A tryptophan, the bulkiest of side chains, lies on a strand of this target, a GFA family protein from Rhizobium. A 74-residue helical minibinder was mutated against it, each mutant being compared with the best design so far, the template. All structures and binding outcomes were computed predictions, not experimental measurements.

Target: MTTATFSGGCQCGAVRYRAERIPSNAHICHCRMCQKAAGNYFMPLGSVNELQLTITRGAPTWFKSSEVVERGFCAKCGTPLFYKTIGSKTTEIVLGALDRPDLVKPAWQSDIYAHMPWFDELPNLRAPESGDATEEEHSRYQAIRVTNHQHPDHDTQAWPPEKTT

Starting binder: MSEEDFQYILDLIDGSESGQMPSKLAGEFLKELLENNPDLAEDFDFEEIIKYVKENKGEEARALLEGNLEEVRQ

Predicted starting complex, target first:
């Protein structure tokens, strides 16, 4: 009986991976180092045993974040991908880079002493209403959508697509 | 016990043992599993497993889990 696999990678598609199981113990980390590494207010992480994690395209670049931690990322586009404690049998996957991050819900959070003081107010921020965009704004949104260089949310045989000329 | 529940318990034990999550928190998640599935307490020594996990005694917790599973099988 085959278990589901969980693929992911960087925005540009230069680094891709596959996990042979759902990442375990999914959580968000508020610590200041995770904030810096992600360029974000937190970093979502889940664990995969190294024997169940395969790099399927390219290779991450590693930054020795401390004497005990390395952080993996794509050198071409900057997407943070991995967190690894030296000597651990597991690698932490940065969950936002999964092809289906919606399938891996965080169950707990760490280092809450460093969380943004307004973090719990984020869901209540005002959002624009449907129909507020001008024609120029619609055209810009369309251009972004059709001309982006983002890898799709599934595996590909080759990327970027082959040109006919 | 379902295969999913068994794997979830193992994941919590492993996370506690490795230091990926605090041992007391892993124990609280196990306690919540028991509260949502009280029949597990009849088949397994869950209170002792929770105690071992909270004390960062992953090998003892795993041994109890595996031993209880063998006793349930016929």
């Amino acid at each position: 009986m085959t278990t589901a696999t969980f693929s992911g990678g960087c925005q540009c598609g230069a680094v891709r991976y596959r996990a042979e199981r759902i990442p375990s113990n999914a959580h968000i980390c508020h610590c200041r180092m995770c904030q810096k590494a992600a360029g974000n207010y937190f970093m979502p992480l889940g664990s995969v045993n190294e024997l169940q994690l395969t790099i399927t395209r390219g290779a991450p670049t590693w930054f020795k974040s401390s004497e005990v931690v390395e952080r993996g990322f794509c050198a071409k586009c900057g997407t943070p991908l991995f967190y690894k404690t030296i000597g651990s049998k597991t690698t932490e996957i940065v969950l936002g880079a999964l092809d289906r991050p919606d399938l891996v819900k965080p169950a707990w959070q760490s280092d809450i002493y460093a969380h943004m003081p307004w973090f719990d107010e984020l869901p209540n921020l005002r959002a624009p209403e449907s129909g507020d965009a001008t024609e120029e704004e619609h055209s810009r949104y369309q251009a972004i959508r059709v001309t982006n260089h983002q890898h799709p949310d599934h595996d590909t045989q080759a990327w970027p697509p082959e040109k006919t000329t | 016990m379902s295969e999913e529940d068994f794997q979830y318990i193992l994941d919590l034990i492993d996370g506690s043992e490795s230091g990926q999550m605090p041992s007391k928190l892993a124990g609280e998640f196990l306690k919540e599993l028991l509260e949502n599935n009280p029949d597990l307490a009849e088949d397994f020594d869950f209170e002792e497993i929770i105690k071992y996990v909270k004390e960062n005694k992953g090998e003892e917790a795993r041994a109890l889990l595996e031993g209880n599973l063998e006793e349930v099988r016929q």

The first mutant, Q7Y in helix 1 with F29M in helix 2, was expected to hurt binding. It added one aromatic ring and removed another, but neither it nor the starting design settled into a reliable position on the target, so no contact could explain the drop.

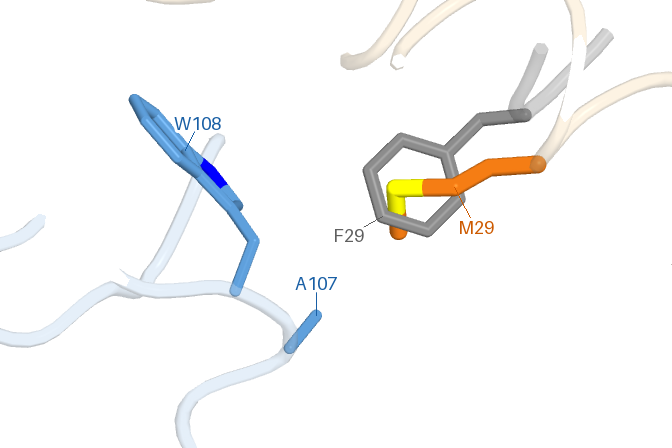
F29M near target Ala107 and Trp108, with the old side chain in gray, the new one in orange and target residues in blue. Dashes in these pictures mark polar contacts in a single prediction; the text goes by what most predictions agree on, which may be fewer bonds.

E4D, D14Y and S18D, all in helix 1, were together expected to make little difference. They rearranged the helix's acidic groups and added a tyrosine, yet the binder's placement remained uncertain.

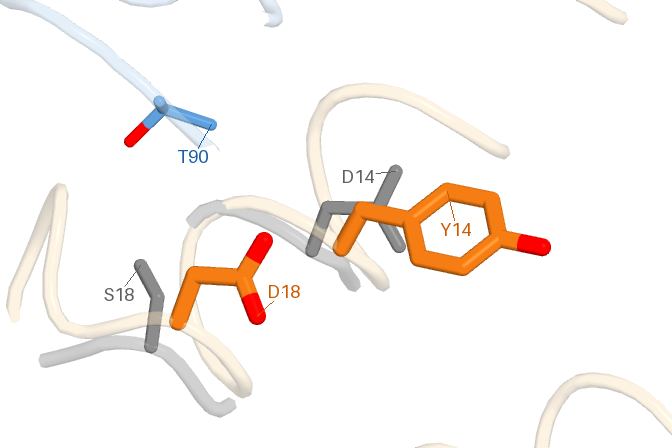
S18D and D14Y with target Thr90.

Combining Q7Y, S18D and F29M was expected to hurt. Again there was no trustworthy complex to interpret, and the starting design remained the template.

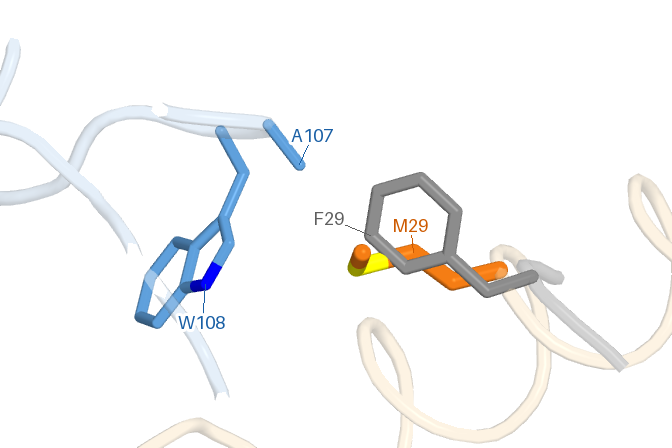
F29M with target Ala107 and Trp108.

Next came L12M, D14Y and G15D in helix 1, which were expected to help. The binder now took up a defined position. Its Asp15 hydrogen-bonded to the target's Asn25, Ser47 and Thr90, its Tyr14 lay against target Lys89, and its Met12 only grazed target Ser24. A carboxylate can accept hydrogen bonds from amide and hydroxyl groups, where glycine has no side chain to offer, so Asp15 was a plausible anchor. D14Y had brought no gain with its earlier partners, but no mutant separated these three mutations. All were carried into the new template.

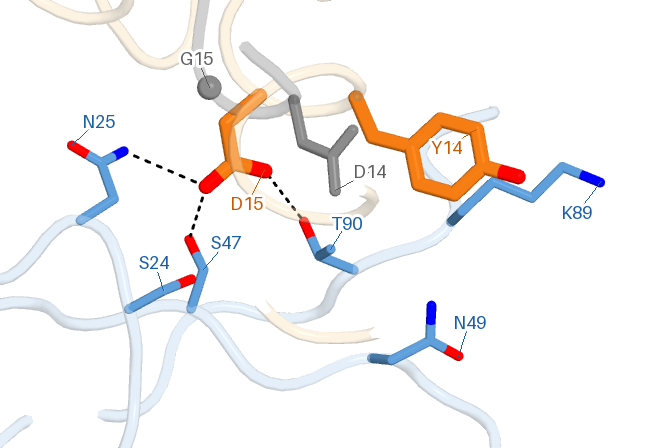
G15D and D14Y among target Ser24, Asn25, Ser47, Asn49, Lys89 and Thr90.

On its own, F29W in helix 2 was expected to hurt badly. The binder's Phe29 had rested on target Ala107 and Trp108, and with tryptophan there the model could no longer place the binder reliably. The larger ring may have been a poor fit for a space that suited phenylalanine.

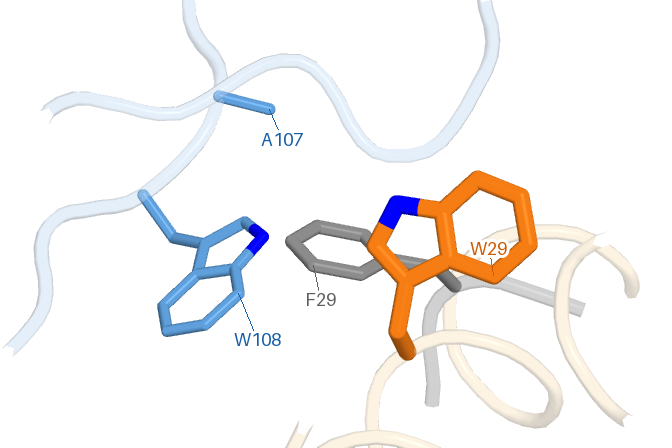
F29W beside target Ala107 and Trp108.

Q20G and P22D, in the loop after helix 1, were also expected to do serious harm. The binder's Gln20 had hydrogen-bonded to target Ser88 and Thr90, and through a backbone bond to Asn25, while its Pro22 sat against Trp108. Glycine removed the amide, and aspartate put a charge where a nonpolar ring had met the indole. Either change, or a floppier loop, could have cost the mutant its defined binding mode.

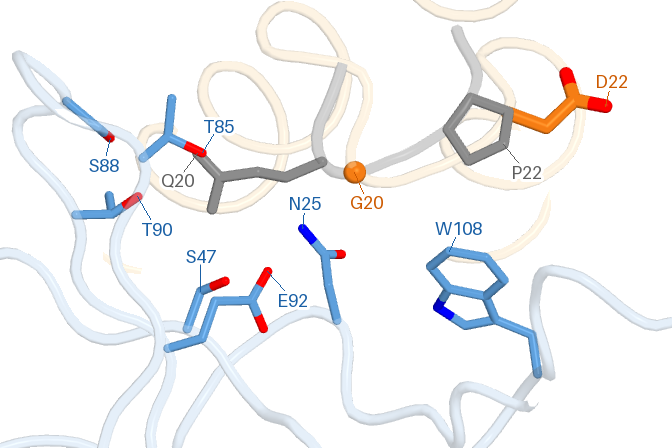
Q20G and P22D with target residues including Asn25, Ser88, Thr90 and Trp108.

With Q20F in the loop and L25M and F29L in helix 2, the expected damage was again large. Phenylalanine could not reproduce the side-chain hydrogen bonds of the binder's Gln20. Its Leu25 and Phe29 had both leaned on target Trp108, and their replacements, though hydrophobic, differed in shape. No dependable complex emerged, and the blame could not be divided.

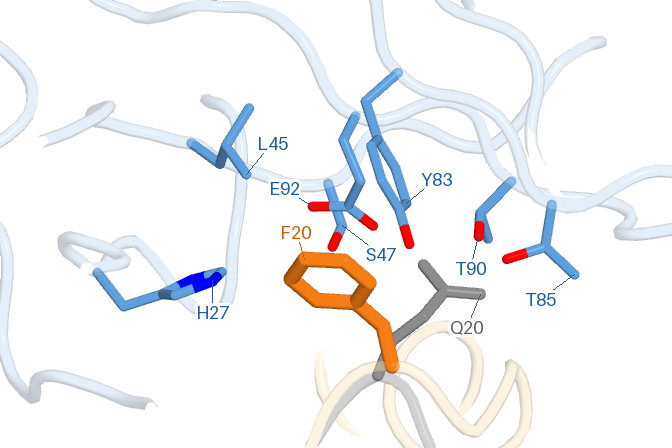
Q20F with target residues including Ser47, Thr85, Thr90 and Glu92.

D5N in helix 1, with Q20H and M21E in the loop, was expected to hurt severely. In the template, binder Asp5 had touched target Met1, and binder Met21 had nestled against Asn25 and Trp108. The mutant's position was uncertain. Glutamate was probably unwelcome against the indole, and histidine may have lacked the geometry for Gln20's hydrogen bonds.

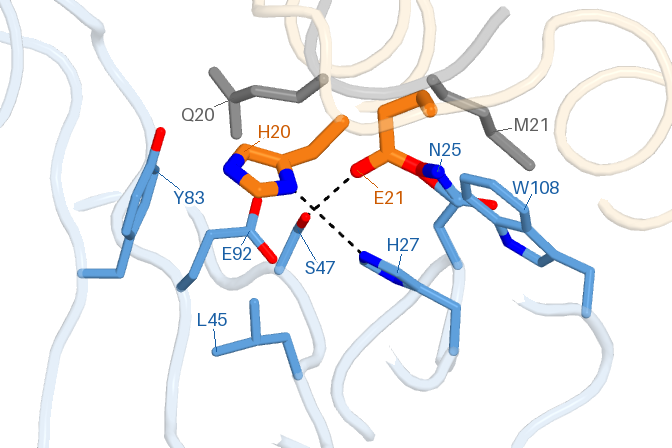
Q20H and M21E with target residues including Asn25, Ser47, Glu92 and Trp108.

A steep loss was likewise expected from Q7V in helix 1 with F29P and L33K in helix 2. The binder's Gln7 had only brushed target Asn49 and Gln52, whereas Phe29 had covered Ala107 and Trp108, and Leu33 had met target Met1. Proline removed the aromatic ring and likely distorted the helix, while lysine brought charge to a nonpolar position. The binder could no longer be placed with confidence, and the template stood.

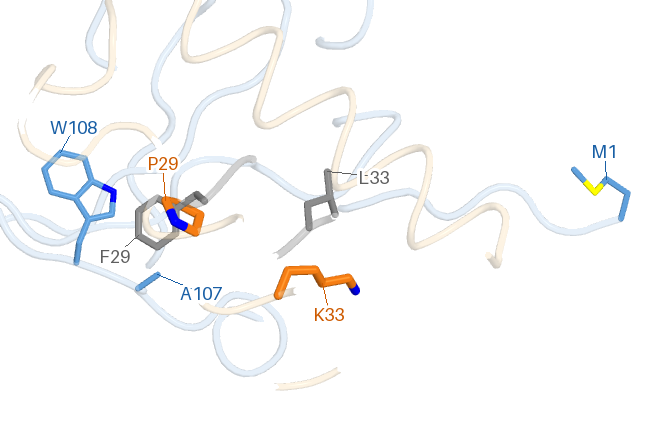
F29P and L33K with target Met1, Ala107 and Trp108.

Q7Y, now tried alone, was expected to help. Where the binder's glutamine had hardly reached the target, tyrosine lay against Arg21 and Gln52, and a flat ring is a good partner for guanidinium and amide groups. Binder Glu3 and Glu4 also gained salt bridges to Arg21, and Tyr14 extended onto Thr90, although Gln20 lost its backbone bond to Asn25. The earlier mutants containing Q7Y had also carried F29M and lacked Asp15, which may explain the contrast. Tyr7 joined the template.

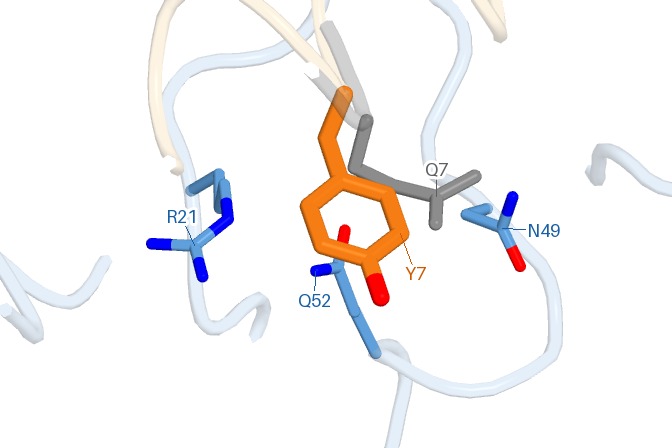
Q7Y with target Arg21, Asn49 and Gln52.

Little change was expected from E3D and M12I in helix 1. The binder's shorter Asp3 lost the salt bridge to target Arg21 and only skimmed it, while Ile12 grazed Ser24, where Met12 had by now no lasting contact. Perhaps the neighboring Glu4 was enough to satisfy the arginine. Neither mutation was kept.

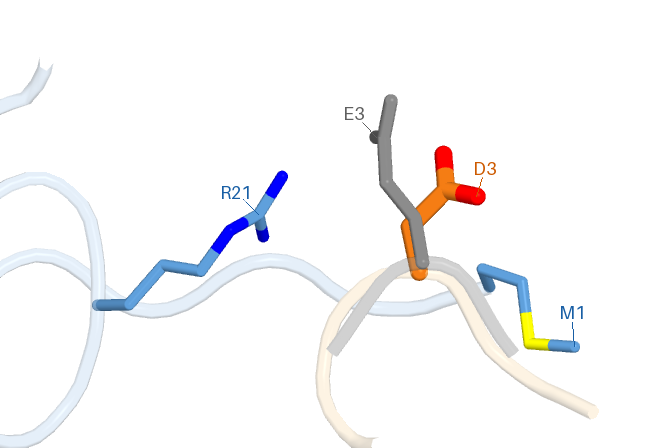
E3D near target Met1 and Arg21.

E4D in helix 1 and G67A in helix 5 were expected to help. The binder's Asp4 kept the salt bridge that glutamate had made to target Arg21, and position 67 had no steady contact before or after. The contacts did not explain the gain, though alanine generally stabilizes a helix better than glycine. Both went into the template.

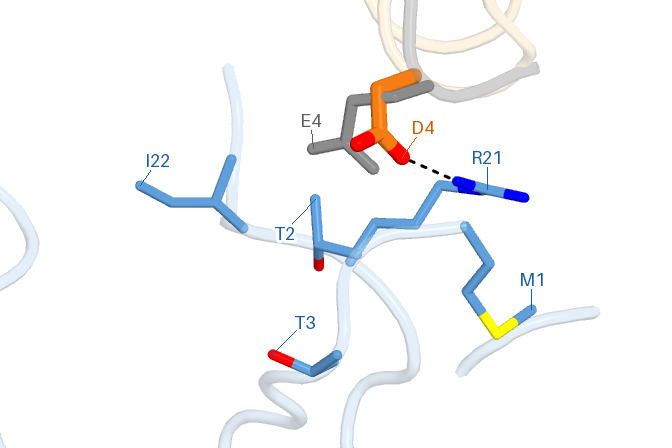
E4D with target residues including Arg21 and Ile22.

L33I in helix 2, paired with E48L in helix 4, was expected to help as well, and both were retained. Neither position made lasting contact with the target in this mutant or its template. Elsewhere, binder Tyr8 gained a backbone hydrogen bond with target Ser24, so the effect may have been indirect, through a small adjustment of the fold.

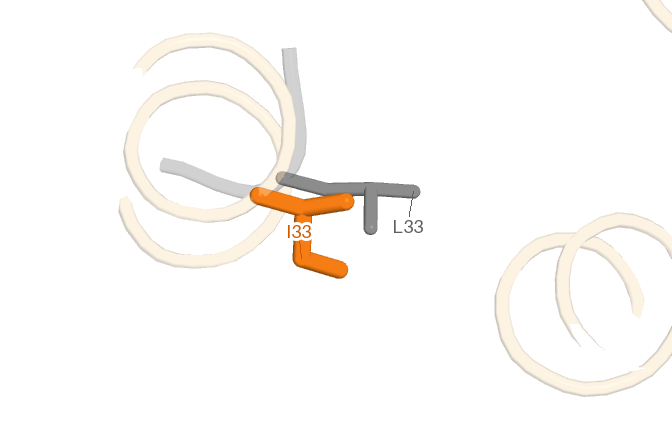
L33I, with no target residue close enough to be drawn.

D11Q, D15S and S18L, along helix 1, were expected to hurt greatly. The binder's Asp11 had hydrogen-bonded to both the side chain and backbone of target Asn49, and Asp15 had tied together Asn25, Ser47 and Thr90. Ser18 had only brushed Thr85 and Ser88. The mutant lost its well-defined position, most plausibly because neutral glutamine and short serine could not replace the carboxylates, although the bulkier leucine may have contributed.

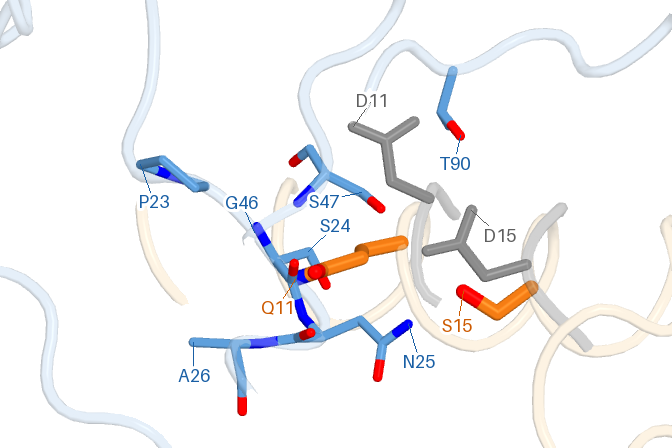
D11Q and D15S, laid onto the template's pose, with target residues including Asn25, Ser47 and Thr90.

For E3Y and Y14W in helix 1, the expectation was that they would hurt. The binder's Tyr3 gave up the salt bridge to target Arg21 without finding another partner, and Trp14 stayed on Lys89 but lost tyrosine's contact with Thr90. Since losing that salt bridge had been tolerated in the E3D mutant, the cause may have been the tryptophan or the complete removal of the charge.

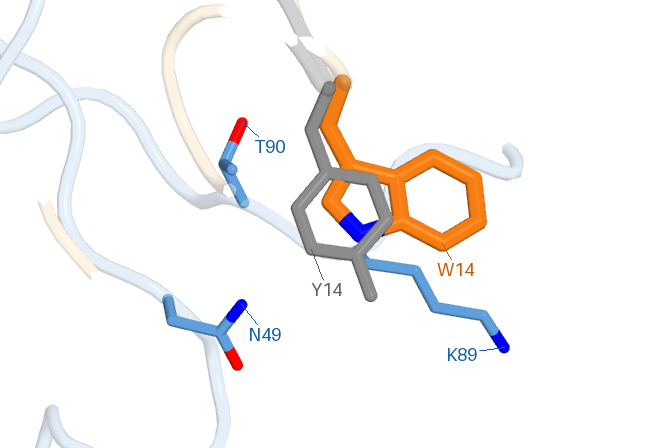
Y14W with target Asn49, Lys89 and Thr90.

M21H, alone in the loop, was expected to hurt heavily. The binder's histidine still lay against target Asn25 and Trp108, and even added a hydrogen bond to Asn25. Helix 1, however, changed its contacts. Glu3 and Asp4 lost their salt bridges to target Arg21 and Asp15 no longer packed against Asn25, while Asp11 gained a bridge to Arg21, Asp4 rested against that arginine, and Tyr7 reached Asn49. A rigid polar ring may have seated the binder less well than flexible methionine did.

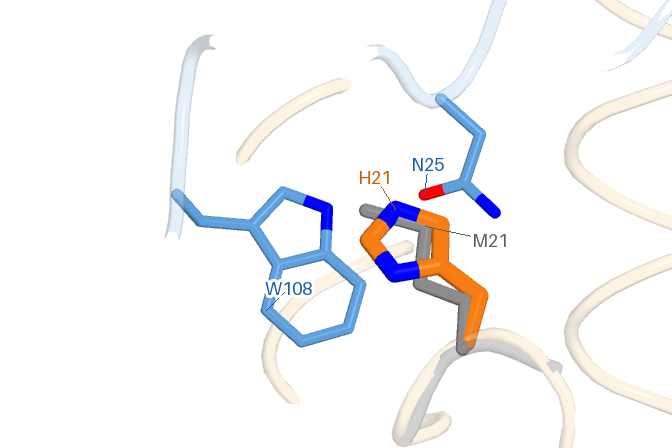
M21H between target Asn25 and Trp108.

The best design overall was therefore the template carrying E4D, Q7Y, L12M, D14Y, G15D, L33I, E48L and G67A. It was predicted to bind far better than the starting design, with a confidently modelled interface.

Final binder: MSEDDFYYILDMIYDSESGQMPSKLAGEFLKEILENNPDLAEDFDFELIIKYVKENKGEEARALLEANLEEVRQ

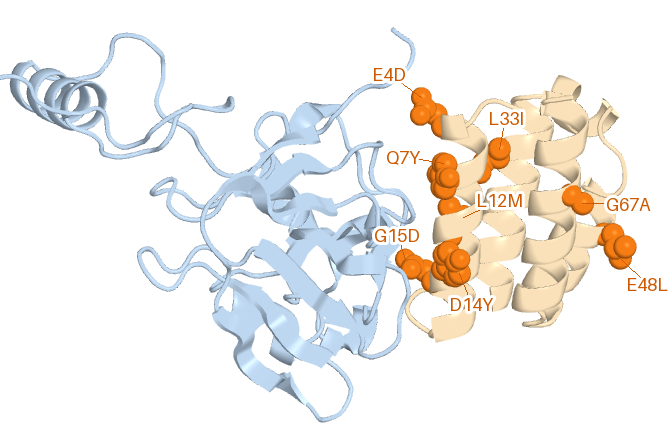
The whole final complex, with the target in pale blue, the binder in pale orange and side chains that differ from the start as orange spheres.

The predictions favored a binder that met the target's polar surface with helix 1. Acidic residues at binder positions 3 and 4 and a tyrosine at 7 surrounded target Arg21, while Tyr8 lay over Ile22, Pro23 and Ser24. Aspartates at 11 and 15 hydrogen-bonded to Asn49 and to Asn25, Ser47 and Thr90, respectively, and Tyr14 covered Lys89 and Thr90. From the loop, Gln20 bonded to Ser88, Thr90 and Glu92.

Around target Trp108, the predictions favored close-fitting nonpolar side chains: the binder's Met21, Pro22, Leu25 and Phe29. The clearest things to avoid, each tested alone, were tryptophan at 29 and histidine at 21. Combined mutants also argued against replacing Gln20 or the aspartates at 11 and 15, and against putting charge next to the target's tryptophan.